User: The target is a polyketide cyclase / dehydrase and lipid transport family protein from Photobacterium.

Target sequence: MTIHTVTLEVTANVPKKVLFALLSDHAKLGRFFNAQYTLVRSGKPEENGIGAIREVIHGPFTYQEQVIDYKENEHIHYQIIHGAPVNEHGGWIKFTSINATQSQIHYHITFSPKIKGTGWLLKYQIQHFLKQALNNLIQHSEDVWQSTPTVTPYSHTTHEQDAISTKTRAK

Starting minibinder: MDEYEKEMEKGLSMTEVAIKENEYSMKKYGKPAGGTPNVKVYDESSPYEEAKKVLKRMRRRLRRRIRRKRQ

Computed backbone of the complex, before any changes:
């Protein structure tokens, strides 16, 4: 039985906490994946963390994924526990900062196919849908980040005039 | 159709969706679906054209299996 892998790297012009907040929100992932997501069991101590189970309806497939390892703003490891046409599935997501306003996602999936000879097709579809979803997530993250109206985090020198103006306007 | 055939049909239909979405993106935007400089794929061994060939072969194989049962 052949093990297949899918590995993607995504770069976005937002801090990694923004990407993590979006990708860890299991119940709302349908915004980015063309699929229906439901959180059917909360994790502990974090609702979306270790032990969380999400149900996914993607086309004709209904399957469940469980979070196995989780660290806020750092990584998520999950597995398909049943319902999909794969065995020995694992998904690993790692979040890293490039600088204060830019970050990356490293997304790694492994699996073997349940039906002999289908692994290459499953790899293609997983790669396709994951690329599409991550592109949607990145566009959304940058839209949200650009429309945040508070402090300008990359402005190192708050010129005294600029700082006063910002504080006065907020009042 | 038996359970194997039903599961195979599900997988093939999802691959067809992926292929059609890629074709739409190439026609409408002049680029592959999800293809941006911000998303890098570390394994280019599954190209679009090869997926079409494999899909056609699997479809043919499935149709033959179903026809044998009708006889």
């Amino acid at each position: 039985m052949t093990i297949h892998t899918v590995t993607l790297e995504v770069t976005a012009n937002v801090p990694k906490k923004v990407l993590f907040a979006l990708l860890s929100d299991h119940a709302k992932l349908g915004r980015f994946f063309n699929a229906q997501y439901t959180l059917v069991r909360s994790g502990k101590p974090e609702e979306n963390g270790i032990g969380a189970i999400r149900e996914v309806i993607h086309g004709p497939f209904t399957y469940q994924e469980q979070v196995i390892d989780y660290k806020e703003n750092e990584h998520i490891h999950y597995q398909i526990i049943h319902g999909a046409p794969v065995n020995e599935h694992g998904g690993w997501i790692k979040f890293t900062s490039i600088n204060a306003t830019q970050s990356q996602i490293h997304y790694h999936i492994t699996f073997s196919p349940k039906i002999k000879g289908t692994g290459w097709l499953l790899k293609y579809q997983i790669q396709h849908f994951l690329k599409q979803a991550l592109n949607n997530l990145i566009q959304h993250s940058e839209d949200v980040w650009q429309s945040t109206p508070t402090v300008t985090p990359y402005s190192h020198t708050t010129h005294e005039q600029d700082a006063i103006s910002t504080k006065t306007r907020a009042k | 159709m038996d359970e194997y055939e039903k599961e195979m049909e599900k997988g093939l239909s999802m691959t067809e969706v992926a292929i059609k979405e890629n074709e739409y993106s190439m026609k409408k935007y002049g680029k592959p679906a999800g293809g941006t400089p911000n998303v890098k794929v570390y394994d280019e061994s599954s190209p679009y054209e090869e997926a079409k060939k494999v899909l056609k072969r699997m479809r043919r194989r499935l149709r033959r299996r179903i026809r044998r049962k009708r006889q």

Expert: The structures and binding effects described here, however plausible, are computed rather than measured.

User: What does the binder swap T15K do?

Expert: It is expected to reduce affinity sharply. In helix 1, T15 hydrogen-bonds to target Q125; with lysine, the binder cannot be placed reliably. The long, charged side chain may not fit. The start remains the reference.

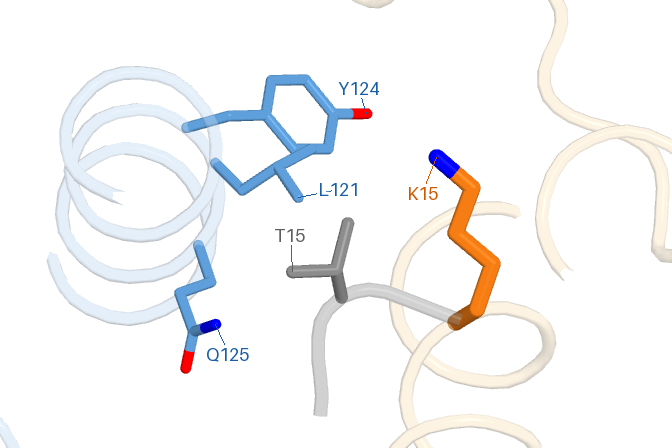
T15K overlaid on the earlier pose, with the old side chain gray, the new orange, and target L121, Y124 and Q125 blue. These views use one predicted model apiece and draw its polar contacts as dashes; the description keeps to bonds found in a majority of the models.

User: And K40F+M58Q?

Expert: Predicted binding is greatly reduced, so neither swap is kept. Strand residue K40 pairs its backbone with target E9, and M58 in helix 2 rests against target L121. The variant has no dependable binding geometry, and either swap could be responsible.

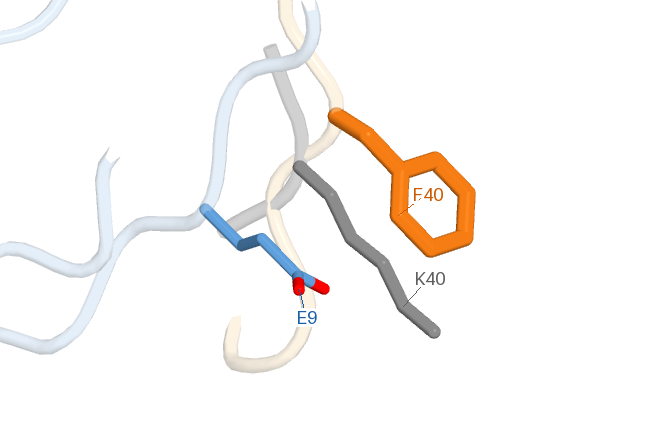
K40F beside target E9.

User: What about G11I?

Expert: The modelled interaction gets much stronger, making this variant the reference. Isoleucine keeps glycine's backbone hydrogen bond from helix 1 to target Q125 and adds packing against target F61, P85, T118, L121 and L122. Filling this largely hydrophobic pocket probably outweighs the contacts lost with target W120, and replacing glycine may also steady the helix.

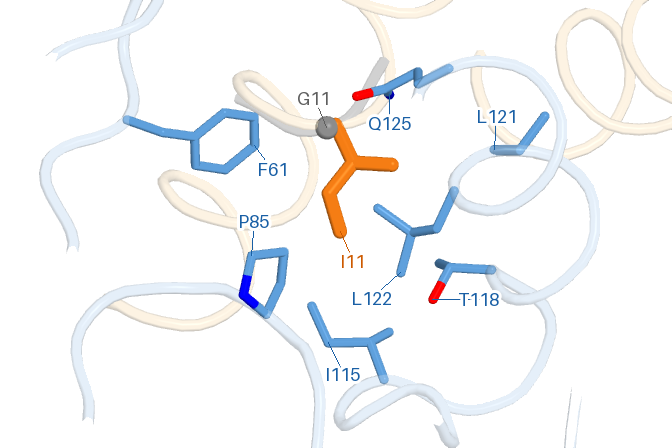
G11I among target F61, P85, T118, L121 and L122.

User: How does G35D+S46L fare?

Expert: It is expected to enhance affinity, and both swaps join G11I in the reference. Neither loop position had a stable contact in the previous reference. Now D35 forms a salt bridge with target K131, while L46 only grazes target Y124. The charge pair is a plausible explanation, but neither swap is assessed alone.

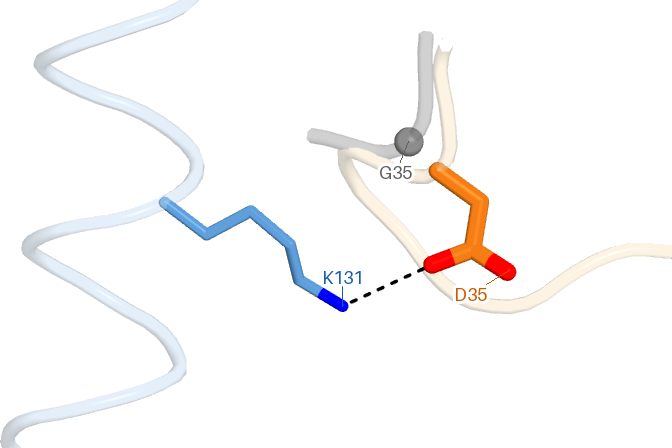
G35D beside target K131.

User: What happens with T15S+V17F?

Expert: Predicted binding is about unchanged, and the reference stays. In helix 1, serine preserves threonine's contact with target L121 and hydrogen bond to Q125, suggesting that either small hydroxyl side chain serves. F17 meets target F129, as valine does.

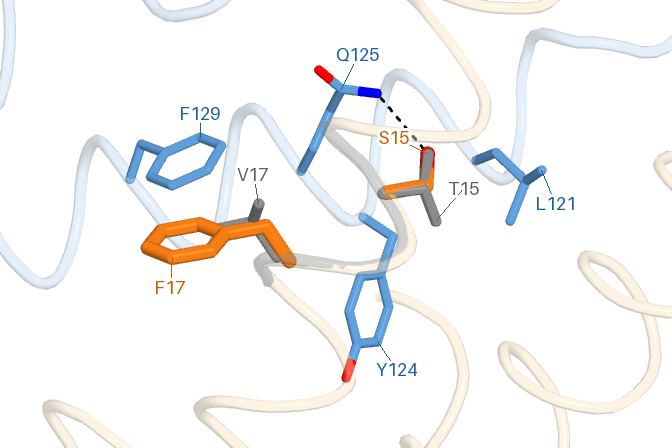
T15S+V17F near target L121, Q125 and F129.

User: And M14F+N38F?

Expert: The modelled interaction holds level, so neither is adopted. In helix 1, F14 covers the same patch as methionine: target H58 through F61, Q125 and F129. Loop residue F38 loses asparagine's side-chain hydrogen bond to target T11 but retains the backbone pairing.

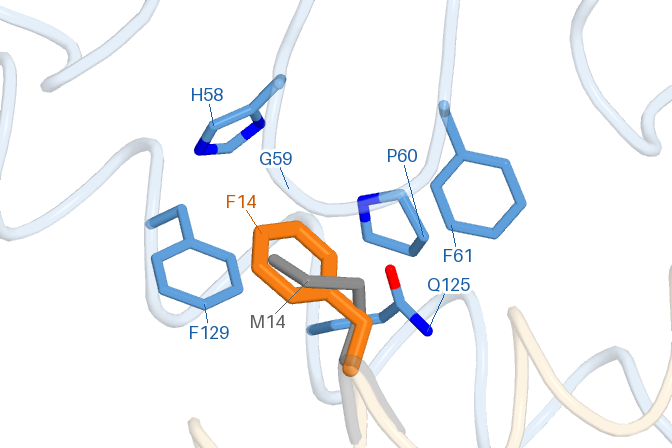
M14F with target H58, P60, F61, Q125 and F129.

User: What does E21M+V39I do?

Expert: Expected affinity is similar, leaving the reference in place. In helix 1, M21 gives up glutamate's hydrogen bond to target H128 but lies against H128 and Q132. On the strand, I39 keeps target V10 and exchanges L8 for K131, L134, N135 and I138. Gains and losses may cancel.

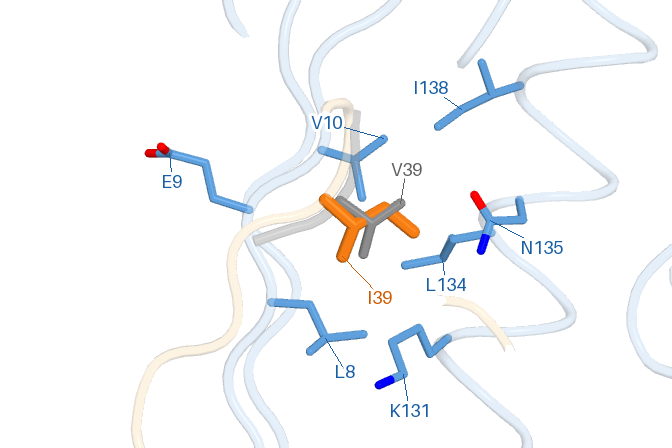
V39I among target L8, V10, K131, L134, N135 and I138.

User: How about M8F+T15K?

Expert: The modelled interaction gets far weaker, with no credible placement, and the variant is dropped. In the reference's helix 1, M8 contacts target I115 and T118, while T15 engages target L121 and Q125. T15K was already damaging alone and could explain this, leaving the effect of M8F unknown.

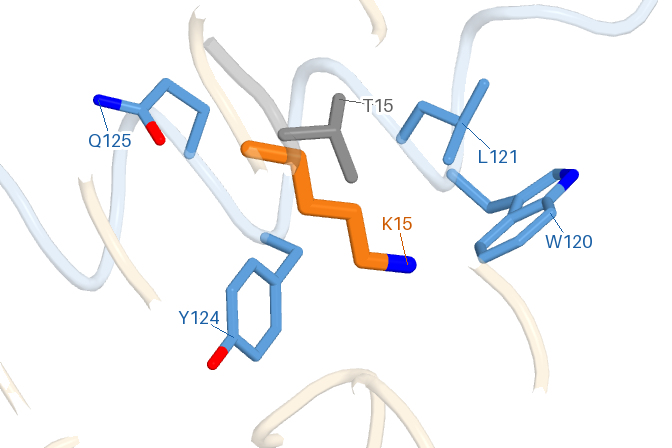
T15K near target W120, L121, Y124 and Q125.

User: And E7Y?

Expert: Predicted binding hardly moves, so E7 stays. This helix 1 position already touches target P85 and I115, and tyrosine adds F61 and A84. The contacts do not explain why broader coverage brings no gain.

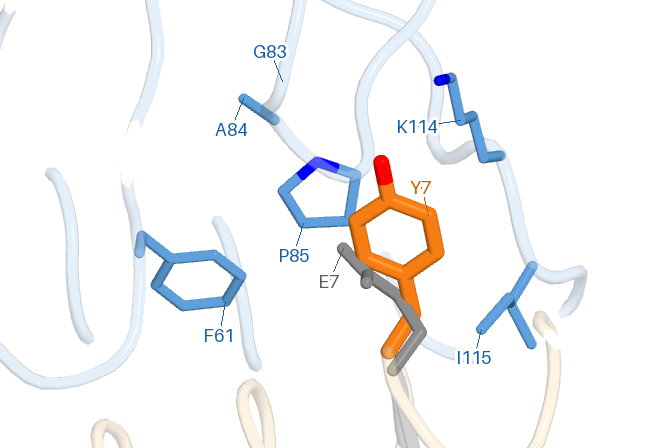
E7Y beside target F61, A84, P85 and I115.

User: What comes of V17D+A51L?

Expert: Affinity is expected to stay much the same, and the reference stands. D17 loses valine's contact with target F129, as do its helix 1 neighbors M14 and A18. In helix 2, L51 keeps alanine's contact with target Y124 and also reaches L121, possibly compensating.

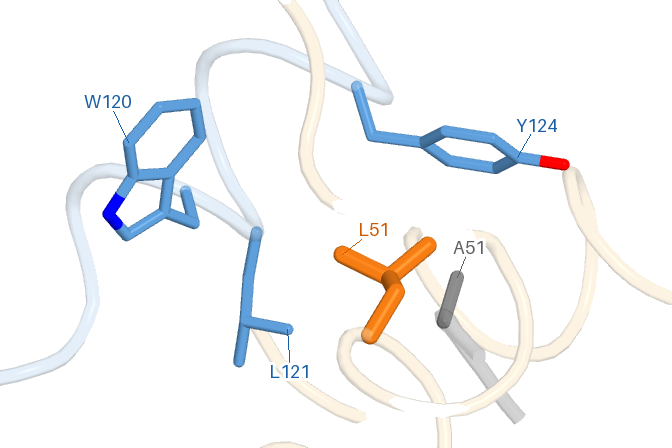
A51L near target W120, L121 and Y124.

User: What about E21K+N38Q?

Expert: The modelled interaction is about as strong, so neither swap carries forward. K21 still leans on target H128 but lacks glutamate's hydrogen bond. Q38 retains the loop's bonds to target T11, touches I138 and hydrogen-bonds to E142, perhaps offsetting that loss.

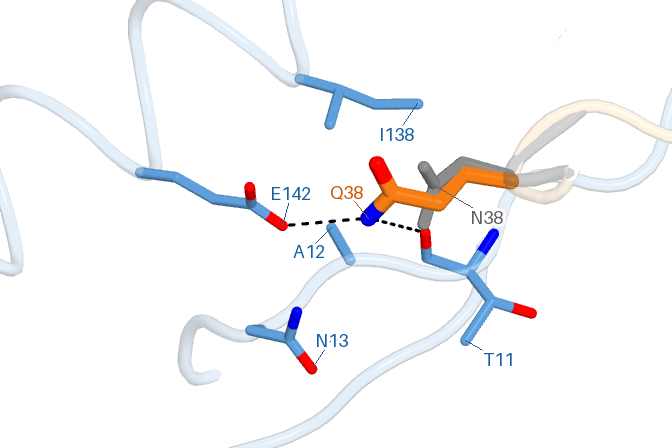
N38Q with target T11, I138 and E142.

User: And A18T+L55V?

Expert: Predicted binding is essentially unchanged, and the reference holds. In helix 1, T18 keeps alanine's contacts with target Y124 and H128 but loses F129. Position 55 in helix 2 only brushes target L121 with either side chain, so it probably contributes little.

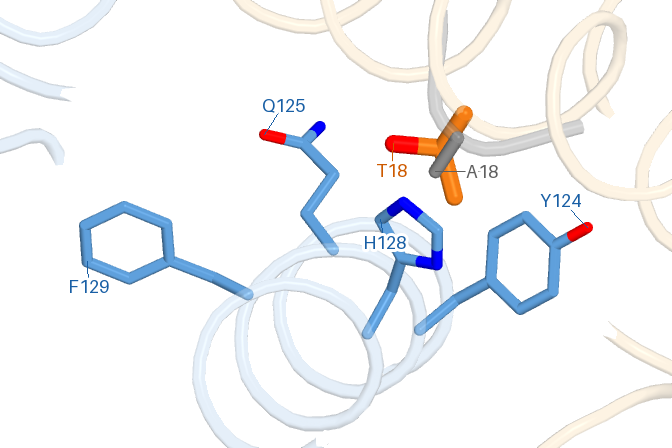
A18T beside target Y124, H128 and F129.

User: How does G34Y fare?

Expert: No real change in affinity is expected, so G34 remains. Tyrosine preserves the loop's backbone bond to target N135, lies against H128, K131 and Q132, and hydrogen-bonds to Q132. However, binder D35 loses its salt bridge to target K131, which may cancel the benefit.

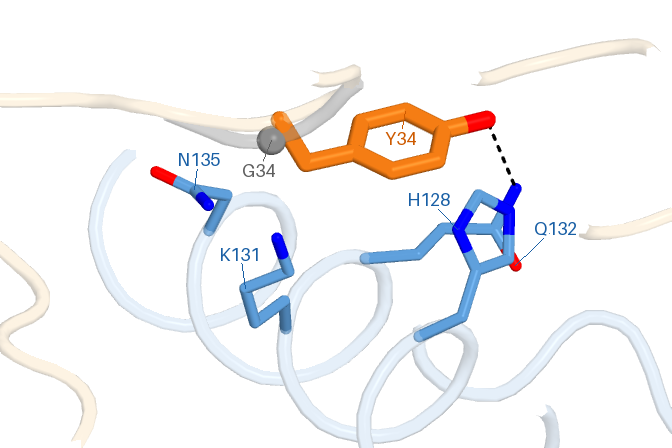
G34Y among target H128, K131, Q132 and N135.

User: What does Y48F do?

Expert: It leaves predicted binding about level and is not kept. Either ring at this helix 2 position only skims target Y124, suggesting that the hydroxyl matters little.

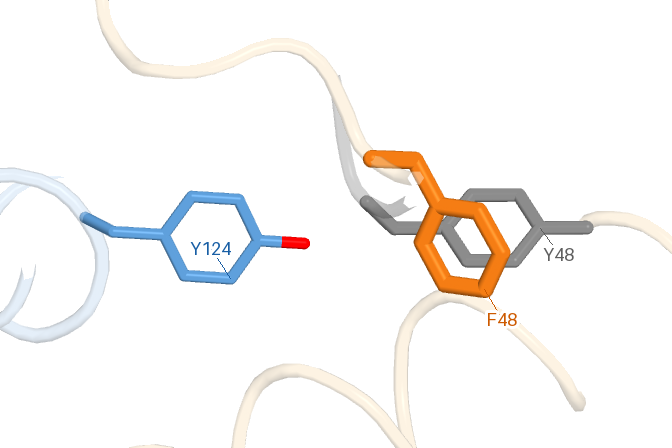
Y48F near target Y124.

User: And E44S?

Expert: The modelled interaction stays comparable, so E44 is retained. This loop glutamate sits at the fringe of target K123 and Q127. S44 gains a backbone bond to K123, while binder D43 trades its own K123 interactions for target V6 and T7, apparently an even exchange.

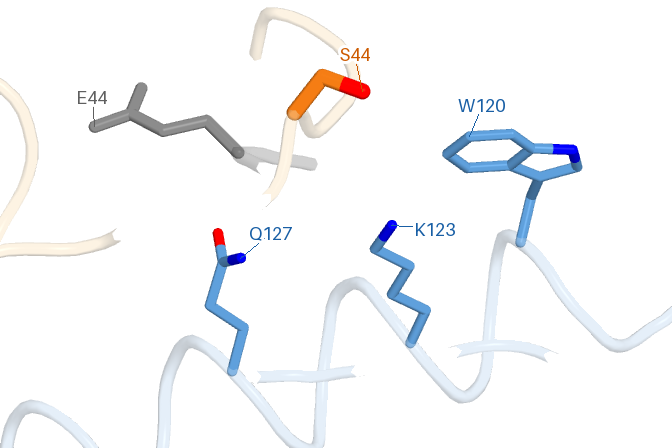
E44S with target W120, K123 and Q127.

User: What about V39L?

Expert: Expected affinity is little changed, and the reference stays. Leucine keeps the strand's contact with target V10 and trades L8 for K131, while binder N38 loses its side-chain bond to target T11. The site seems to accept several branched hydrophobic residues.

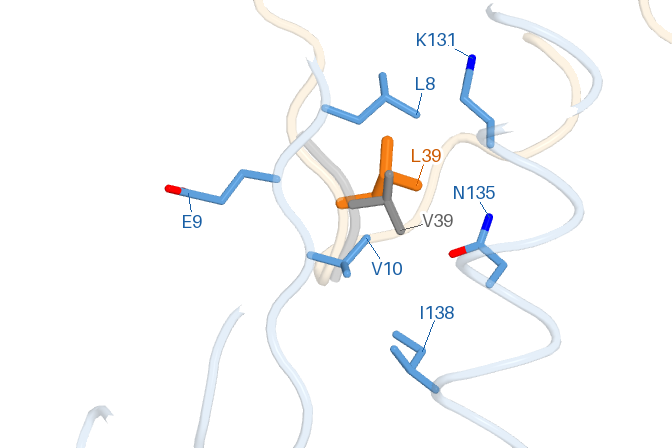
V39L near target L8, V10 and K131.

User: Which design is best overall, and what does this target want from a binder?

Expert: The best is G11I+G35D+S46L, with predicted binding greatly improved over the start.

Its sequence: MDEYEKEMEKILSMTEVAIKENEYSMKKYGKPAGDTPNVKVYDESLPYEEAKKVLKRMRRRLRRRIRRKRQ

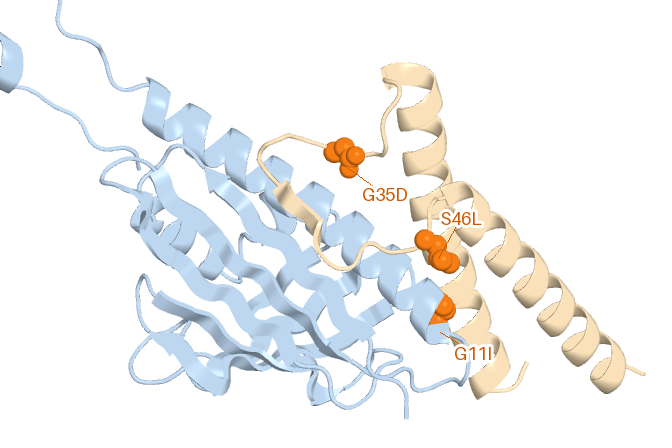
The final complex, with the target pale blue, the binder pale orange and the side chains changed from the start as orange spheres.

The predictions favor an interface carried by binder helix 1 and a short strand. The clearest preference is for a hydrophobic side chain, here isoleucine, at binder position 11, against target P85, T118, L121 and L122. Binder position 14 suits a large hydrophobic residue, methionine or phenylalanine, over target P60, F61 and F129. Position 15 suits threonine or serine, hydrogen-bonded to target Q125.

Binder residues 38, 40 and 42 pair their backbones with target T11, E9 and T7, while valine, isoleucine or leucine at binder position 39 covers target V10. An aspartate at binder position 35, facing target K131, is favored together with S46L.

The predictions argue against glycine at binder position 11, lysine at 15, and the combination K40F+M58Q. Extra bulk at 7, 34 or 39 reaches more of the target without improving predicted binding, so added contact alone is a poor guide.